# Tuning an antibody Fv against a Daphnia CUB domain-containing protein

The starting design was an antibody Fv that rested both chains against a CUB domain-containing protein from Daphnia, possibly represented here by a single domain. All structures and binding effects were computed rather than measured, and may be mistaken.

Target sequence: MDTPIVPCNVTGVNCGSCKNVTDDGGTIESPHFPEPYDSNLNCLYTINAPYEKKIKLSFTEFKVEKCCDFITVFDELANLIQSSLNGSDTPMAVTSPSNQMTIKFTSNVDNITRFDPPAGPATRWQATYTFM

Starting design: VH: QVQLQESGPGLVKPSETLSLTCTVSGYSIGSRSAWNWIRQPFGKGLEWMGYIRYHGQPPFNPSLKNRVTISRDTSKNQFSLKLSSVTAADTAVYYCARGAAPGTFKYWGQGTTVTVSS VL: DIQMTQSPSSLSASVGDRVTITCRASQDFEILLNWYQQKPGKAPKLLIYYAFFLASGVPSRFSGSGSGTDYTFTISSLQPEDIATYFCQQQEGNLWTFGGGTKLEIK

In silico complex, binder last:
Amino acid sequence: MDTPIVPCNVTGVNCGSCKNVTDDGGTIESPHFPEPYDSNLNCLYTINAPYEKKIKLSFTEFKVEKCCDFITVFDELANLIQSSLNGSDTPMAVTSPSNQMTIKFTSNVDNITRFDPPAGPATRWQATYTFM
Amino acid sequence: QVQLQESGPGLVKPSETLSLTCTVSGYSIGSRSAWNWIRQPFGKGLEWMGYIRYHGQPPFNPSLKNRVTISRDTSKNQFSLKLSSVTAADTAVYYCARGAAPGTFKYWGQGTTVTVSS
Amino acid sequence: DIQMTQSPSSLSASVGDRVTITCRASQDFEILLNWYQQKPGKAPKLLIYYAFFLASGVPSRFSGSGSGTDYTFTISSLQPEDIATYFCQQQEGNLWTFGGGTKLEIK
């Protein structure tokens, strides 16, 4: 008995859900977007495209605490596509070579980054994914 | 509900080809999962051998790739391992396994012992 | 060319103890590291995936943490049924690598 594959899934405590899910794409975002994300998060976003399609992930907002919060992107074999994205400069789009992409978002447990003055707007991020 | 079961000869002579089949129930091998062979010599660690997916060339462990062939038969919901030119060093428990999330091995067969001996 | 160093190779602890096992990768990168339990004569069982997430049906006394090169697996309160060998596992390219294992015993 085969189980249907969902296009987008979010795993982790207080990590929310995928938004605007369609046959051609959707949205992933930091928890509570547009509000700032909480500390102490471990969130996993799993994107599944139709057979033979590829996935392009494009950030529309990107304010991720530079010291110790990270977005990391993996392909269908858990190979690293994009390491340790953070900061306030919107990254270039990330493309998976295949029909799966895994995005890991972590936010720091401790307050050590709060010894660095905040430089910009409230921390939050949002990305769209499209199937090519 | 997903079950994997290895089958094949328990004894293989040196220089011959080891041949095993994994029968899968409760899930179609034609779906987008990776179907793996992993072995464990007695009292030792696990060694990934290779996998097959719904498309593309099967990747293999570089230390074994010249000896490993993995194939599938979707009509029987089975995938198979052939390991050529075996030696005593290939004596091990052989497992078939399916990933769930990428990079994991969530579903395993019971394992089958293959002894390479004259 | 990633090497996994798992320590300790064996461990003896009492029921109720906190048990900690570590894996260290030879190279620093953001990897999806997994932890398995293997009881004698049985196939491995996935416990923790992607360093942190509990696999379905795994008791909450098991946990994982770490990033970069250093990863930790913890049993918060050791139970008699936790006697097993524990393995970490990671992936680079098309090569899946297991740690050497930690044999856990109750004293």

Residues are numbered sequentially along each chain. Heavy Arg53 formed a salt bridge with target Glu76, heavy Tyr51 lay against target Leu77, and light Gln91 hydrogen-bonded to the same loop at Leu77 and Asn79. Light Tyr50, Phe52 and Phe53 together covered target strand residues Thr11, Asn42 and Leu44, while heavy CDR1 reached the target's N-terminus.

## Heavy CDR1 and the light-chain aromatics

The first trial, heavy Y27V+R32N with light Y49K, was predicted to bind worse and was dropped. Heavy Arg32 had touched target Ile5 and hydrogen-bonded to the backbone of target Ala49, whereas both tyrosines only grazed the target. Asparagine may have lacked arginine's reach, but the variant gave no reliable pose in which to check.

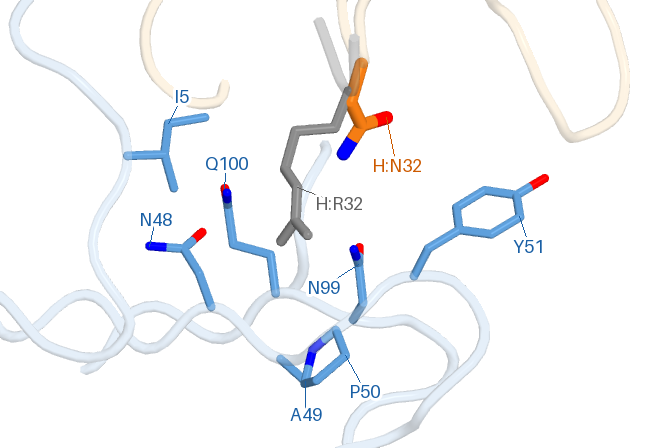
Heavy R32N, with the old side chain gray, the new one orange, and target residues including Ile5 and Ala49 blue. Only one of the repeated predictions is pictured each time, with dashes for its possible hydrogen bonds; some don't hold up in repeat predictions, and the text doesn't count them.

When heavy Y51E with light Y50W+F52Y was modeled, the complex was strongly destabilized. The original rings had met target Leu77, Leu44 and Asn42, respectively, and their replacements could not be placed with confidence. A charge beside leucine and extra bulk over the strands were both plausible costs.

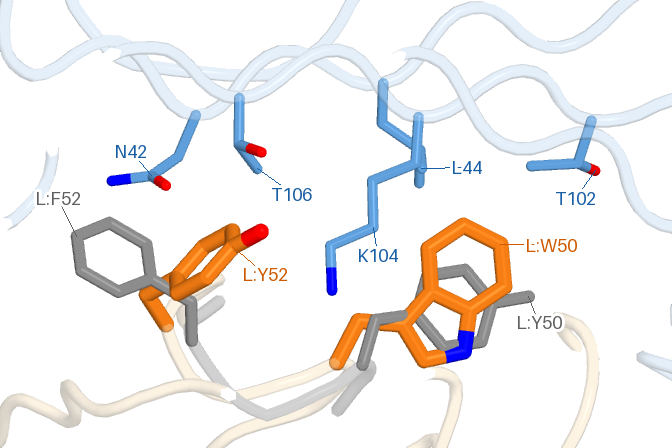
Light Y50W+F52Y near target Asn42, Leu44 and Lys104.

The predicted outcome of heavy Y27E with light Y49E+E92S was a loss. Heavy Tyr27 had brushed target Met1 and Asp2, light Tyr49 had brushed target Thr11 and Leu44, and light Glu92 had no regular partner. Glutamate near target Asp2 might have been repelled, though the new geometry was uncertain.

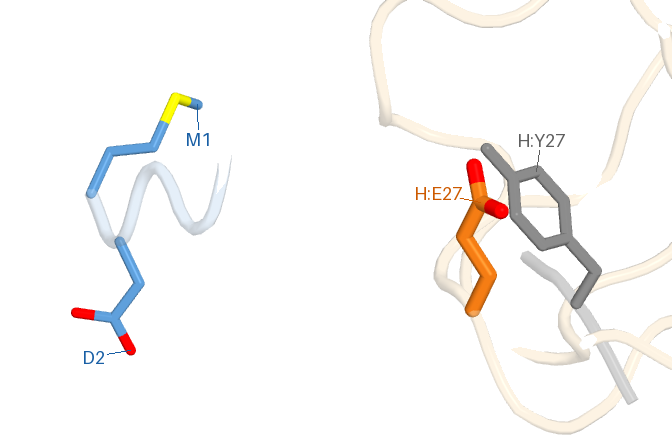
Heavy Y27E beside target Met1 and Asp2.

## Light position 32 and the surrounding loops

Heavy H55D+P102Y with light L32Y looked like a large step backward in the prediction. Heavy Pro102 had leaned on target Glu76 and light Leu32 on target Phe74 and Ala78, while heavy His55 made no lasting contact. No convincing pose emerged, perhaps because two tyrosines needed more room than these sites offered.

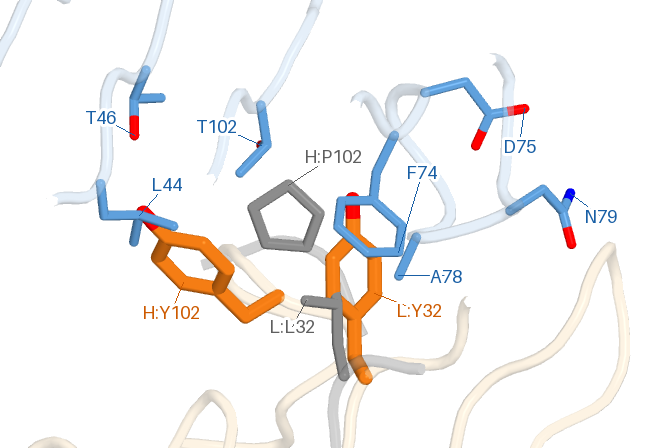
Heavy P102Y and light L32Y, laid onto the earlier pose, near target Phe74, Asp75 and Ala78.

For light L32D+Y50T+G93R, the computed verdict was strongly detrimental. Light Leu32 and Tyr50 had covered target Phe74, Ala78 and Leu44, and light Gly93 had skimmed target Asn79. The new contacts were unresolved, but an acid and a short polar side chain probably made poor cover for that hydrophobic patch.

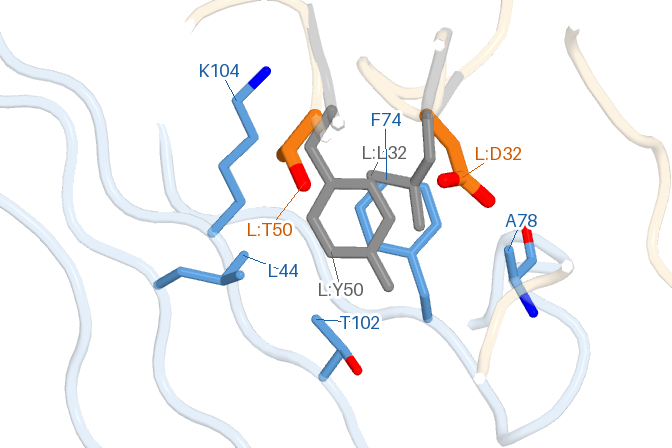
Light L32D+Y50T, laid onto the earlier pose, near target Leu44, Phe74 and Ala78.

With heavy G26K+K106A and light E92D, predicted binding improved, and this variant replaced the starting design as the current lead. Heavy Lys26 grazed target Met1 as glycine had, and heavy position 106 still lacked a steady partner. Light Asp92 now brushed target Asn79, and light Phe52 gained contact with target Lys104. These small shifts did not clearly explain the gain.

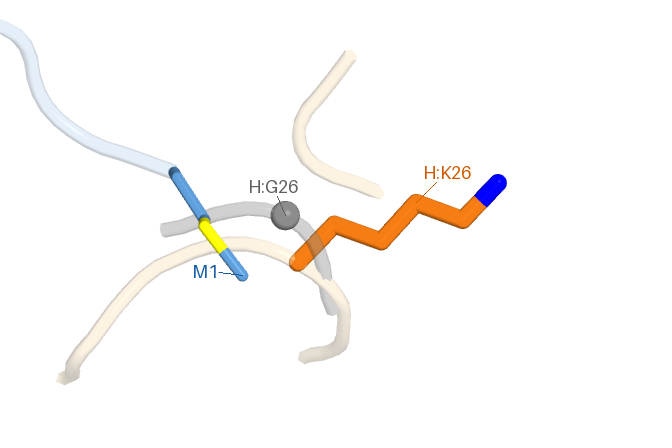
Heavy G26K beside target Met1.

Heavy G30S with light L32K+F53P was predicted to bind far worse and was discarded. Light Phe53 had spread across target Thr11, Gly12, Asn42 and Leu44, whereas heavy Gly30 had hardly met target Tyr51. No dependable pose remained. Proline likely removed a broad contact and constrained the backbone, while lysine brought charge to the site facing target Phe74.

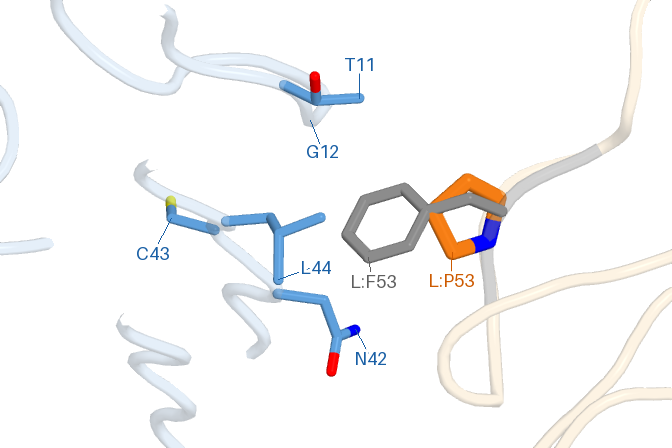
Light F53P, laid onto the earlier pose, near target Thr11, Asn42 and Leu44.

When heavy G30Y with light L32A+Q91N was modeled, the complex was stabilized, and all three mutations entered the current lead. Light Ala32 kept target Phe74 but gave up Ala78. Light Asn91 retained only the hydrogen bond to the target Leu77 backbone, and heavy Tyr30 stayed at the edge of target Tyr51.

Elsewhere, light Tyr49 settled against target Leu44 and light Tyr50 against target Phe74 and Thr102, while heavy Arg53 and Pro102 lost packing against target Glu76 and Leu77, respectively. Shorter side chains may have let the light chain sit closer to the strands.

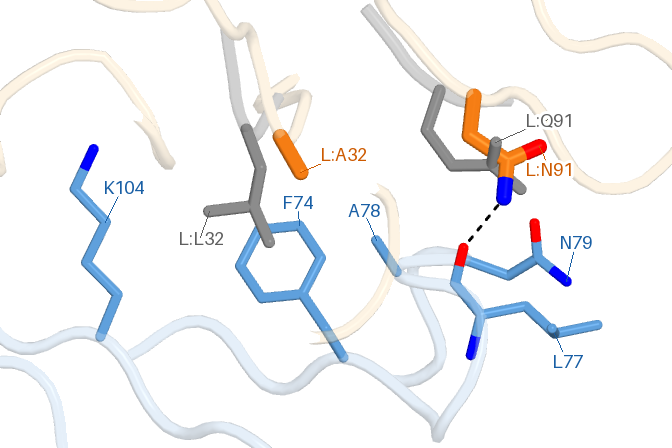
Light L32A+Q91N near target Phe74, Leu77, Ala78 and Asn79.

## The target's strands and its Leu77 loop

The predicted outcome of light Y50F+F52E+N91T was a large loss. Light Tyr50 had spanned target Leu44, Phe74 and Thr102, light Phe52 had covered target Asn42, and light Asn91 had bonded to the target Leu77 backbone. Without a trustworthy pose, the missing hydroxyl, the added charge and the lost amide all remained suspects.

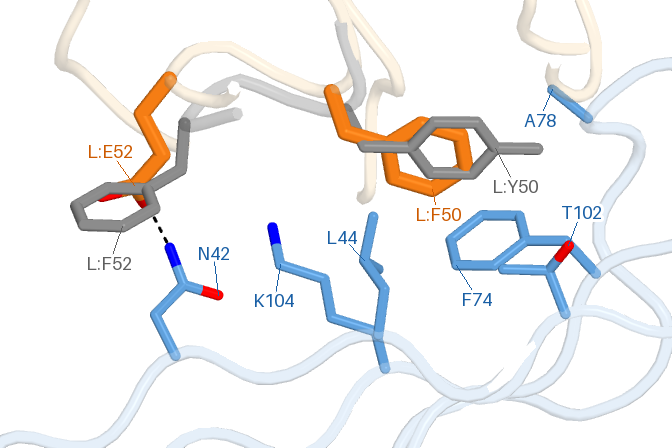
Light Y50F+F52E near target Asn42, Leu44, Phe74 and Thr102.

Heavy Y27F+S31L+Y51D looked like a step backward in the model. Heavy Phe27 gained a faint touch on target Asp2, and heavy Leu31 lost serine's faint touch on target Tyr51. Heavy Asp51 scarcely reached target Leu77, which tyrosine had covered, and light Ala32 lost its packing against target Phe74. Reduced hydrophobic contact seemed the likeliest cause.

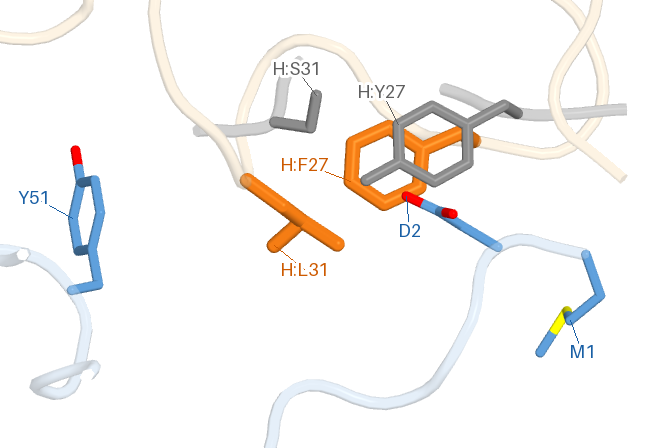
Heavy Y27F+S31L near target Met1, Asp2 and Tyr51.

For heavy Y54R with light F52L+N91V, the computed verdict was severely detrimental. The two rings had rested on target Tyr51 and Asn42, respectively, and the variant found no clear seat. Valine has no side-chain hydrogen-bond donor, so it presumably could not replace light Asn91 at the target Leu77 backbone.

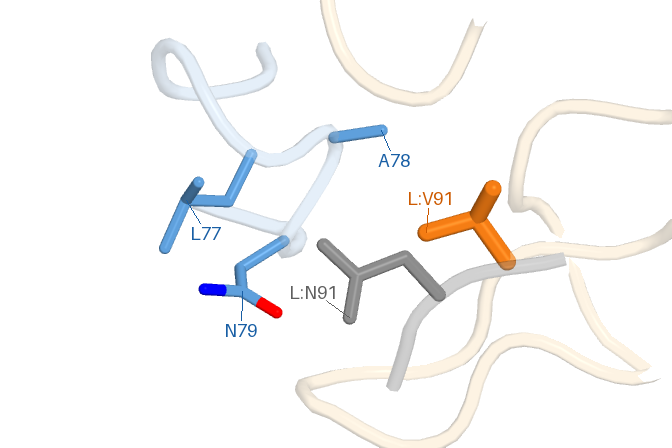
Light N91V beside target Leu77, Ala78 and Asn79.

With heavy R32S and light E30G+W96F, predicted binding deteriorated sharply. Heavy Arg32 had engaged target Ile5, Ala49 and Tyr51, light Glu30 had met target Thr72, and light Trp96 had pressed on target Leu77. The resulting pose was uncertain, but shrinking three contacting side chains together may have removed too much support.

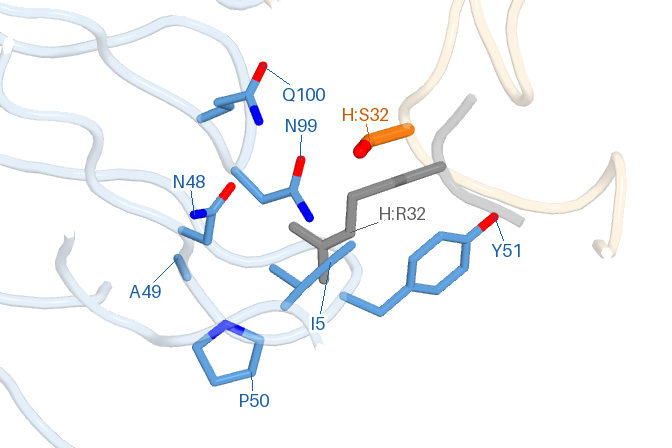
Heavy R32S near target Ile5, Ala49 and Tyr51.

Heavy Y51E+Y54R with light G93S was expected to bind far worse and was set aside. The tyrosines had lain against target Leu77 and Tyr51, and the light Gly93 backbone had bonded to target Asn79. Although no new contacts could be assigned, the result fitted the earlier hints that an acid at heavy position 51 suited target Leu77 poorly.

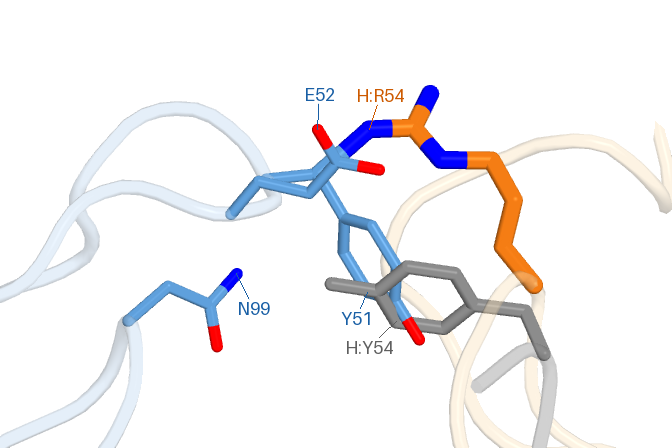
Heavy Y54R near target Tyr51, Glu52 and Asn99.

When light Y50T+F52Q+G93S was modeled, the complex was destabilized. Light Gln52 still met target Asn42, and light Ser93 kept the backbone bond to target Asn79. Light Thr50, however, only rested against target Lys104, giving up a backbone bond to it and the ring's contacts with target Leu44, Phe74 and Thr102. That loss apparently outweighed new contacts from heavy Arg53 to target Glu76 and from light Asn94 to target Asn79.

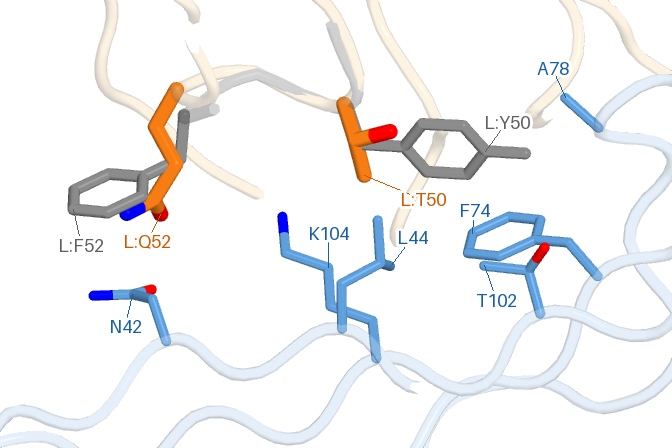
Light Y50T+F52Q near target Asn42, Leu44, Phe74 and Lys104.

## The CDR3 loops and neighboring polar contacts

The predicted outcome of heavy P102N+F105L with light G93M was an improvement, making it the current lead. Where proline had simply leaned on target Glu76, heavy Asn102 formed a backbone-to-backbone hydrogen bond. Proline lacks a backbone NH and restricts loop shape, so replacing it may have enabled that bond.

Light Met93 preserved the backbone bond to target Asn79, and heavy position 105 still had no lasting contact. Heavy Arg32 gained a hydrogen bond to target Asn99 and light Asn94 one to target Asn79, while heavy Tyr54 lost its packing against target Tyr51. No single mutation could be credited.

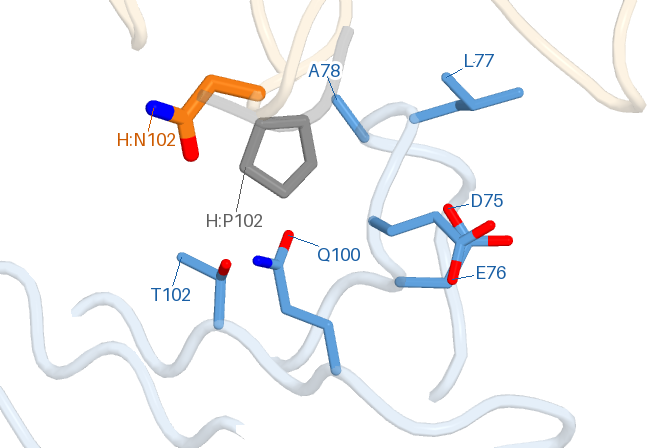
Heavy P102N beside target Asp75, Glu76 and Leu77.

Heavy R32G+T104N with light I31E looked like a setback in the prediction. Heavy Gly32 lost the bond to target Asn99, heavy Asn102 lost its bond to target Glu76, and heavy position 104 remained unengaged. Light Glu31, replacing an isoleucine that grazed target Phe74, formed a salt bridge with target Lys104, but light Glu30 lost its own, suggesting a mere exchange of partners. New contacts from heavy Tyr54 and His55 around target Tyr51 evidently did not compensate.

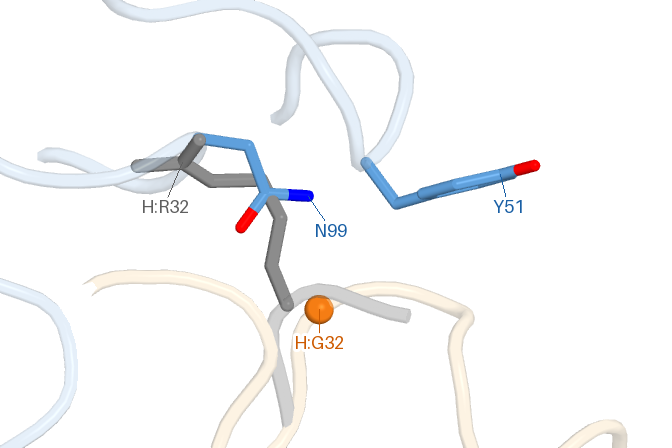
Heavy R32G, with the old binder laid onto the new pose, near target Tyr51 and Asn99.

For light Y49P+F52M+N91L, the computed verdict was strongly detrimental. Light Asn91 had hydrogen-bonded to target Leu77 and Asn79 and touched Ala78. Light Phe52 had covered target Asn42, and light Tyr49 had skimmed the strands. No credible pose resulted. Leucine could not supply those side-chain bonds, and proline may have distorted the framework leading into light CDR2.

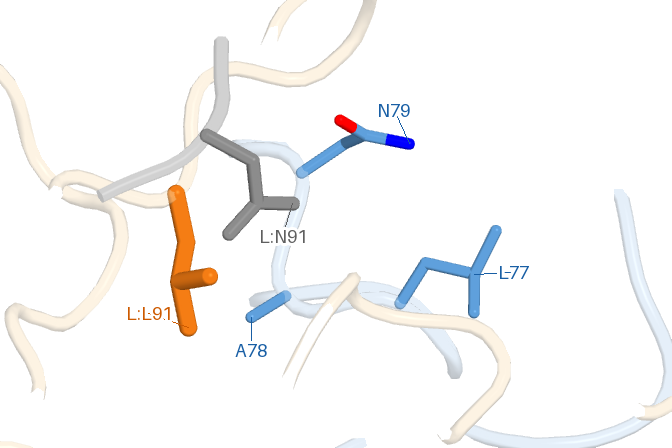
Light N91L, laid onto the earlier pose, beside target Leu77, Ala78 and Asn79.

## The whole interface

The best design carried heavy G26K+G30Y+P102N+F105L+K106A and light L32A+Q91N+E92D+G93M. It was predicted to bind far better than the starting design, with moderate confidence in the modeled interface.

Final design: VH: QVQLQESGPGLVKPSETLSLTCTVSKYSIYSRSAWNWIRQPFGKGLEWMGYIRYHGQPPFNPSLKNRVTISRDTSKNQFSLKLSSVTAADTAVYYCARGAANGTLAYWGQGTTVTVSS VL: DIQMTQSPSSLSASVGDRVTITCRASQDFEIALNWYQQKPGKAPKLLIYYAFFLASGVPSRFSGSGSGTDYTFTISSLQPEDIATYFCQQNDMNLWTFGGGTKLEIK

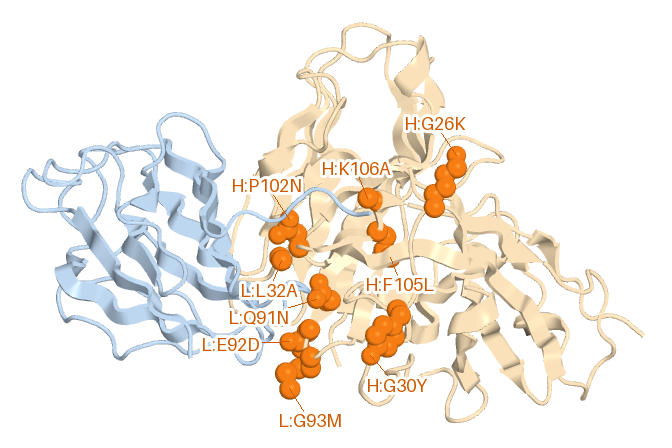
The final complex, with the target pale blue, the binder pale orange, and side chains that differ from the start as orange spheres.

Because mutations always came in groups, the preferences at individual positions remain inferences. Over the target's strands, the predictions favored aromatic cover: light Tyr50 on Leu44, Phe74 and Thr102, light Phe52 on Asn42, and light Phe53 around Thr11 and Leu44. At light position 32, they favored a small nonpolar residue over a bulky or charged one.

Along the target loop from Glu76 to Asn79, they favored heavy Tyr51 and light Trp96 against Leu77, heavy Arg53 paired with Glu76, and an amide side chain at light position 91. Backbone hydrogen bonds from heavy position 102 and light positions 93 and 94 completed that surface. Farther out, heavy Arg32 reached target Asn99, heavy Tyr27 and Arg98 held target Asp2, and light Glu30 paired with target Lys104.

The predictions disfavored variants with an acid at heavy position 51, a shorter residue in place of heavy Arg32, arginine at heavy position 54, no amide at light position 91, or proline in or beside light CDR2.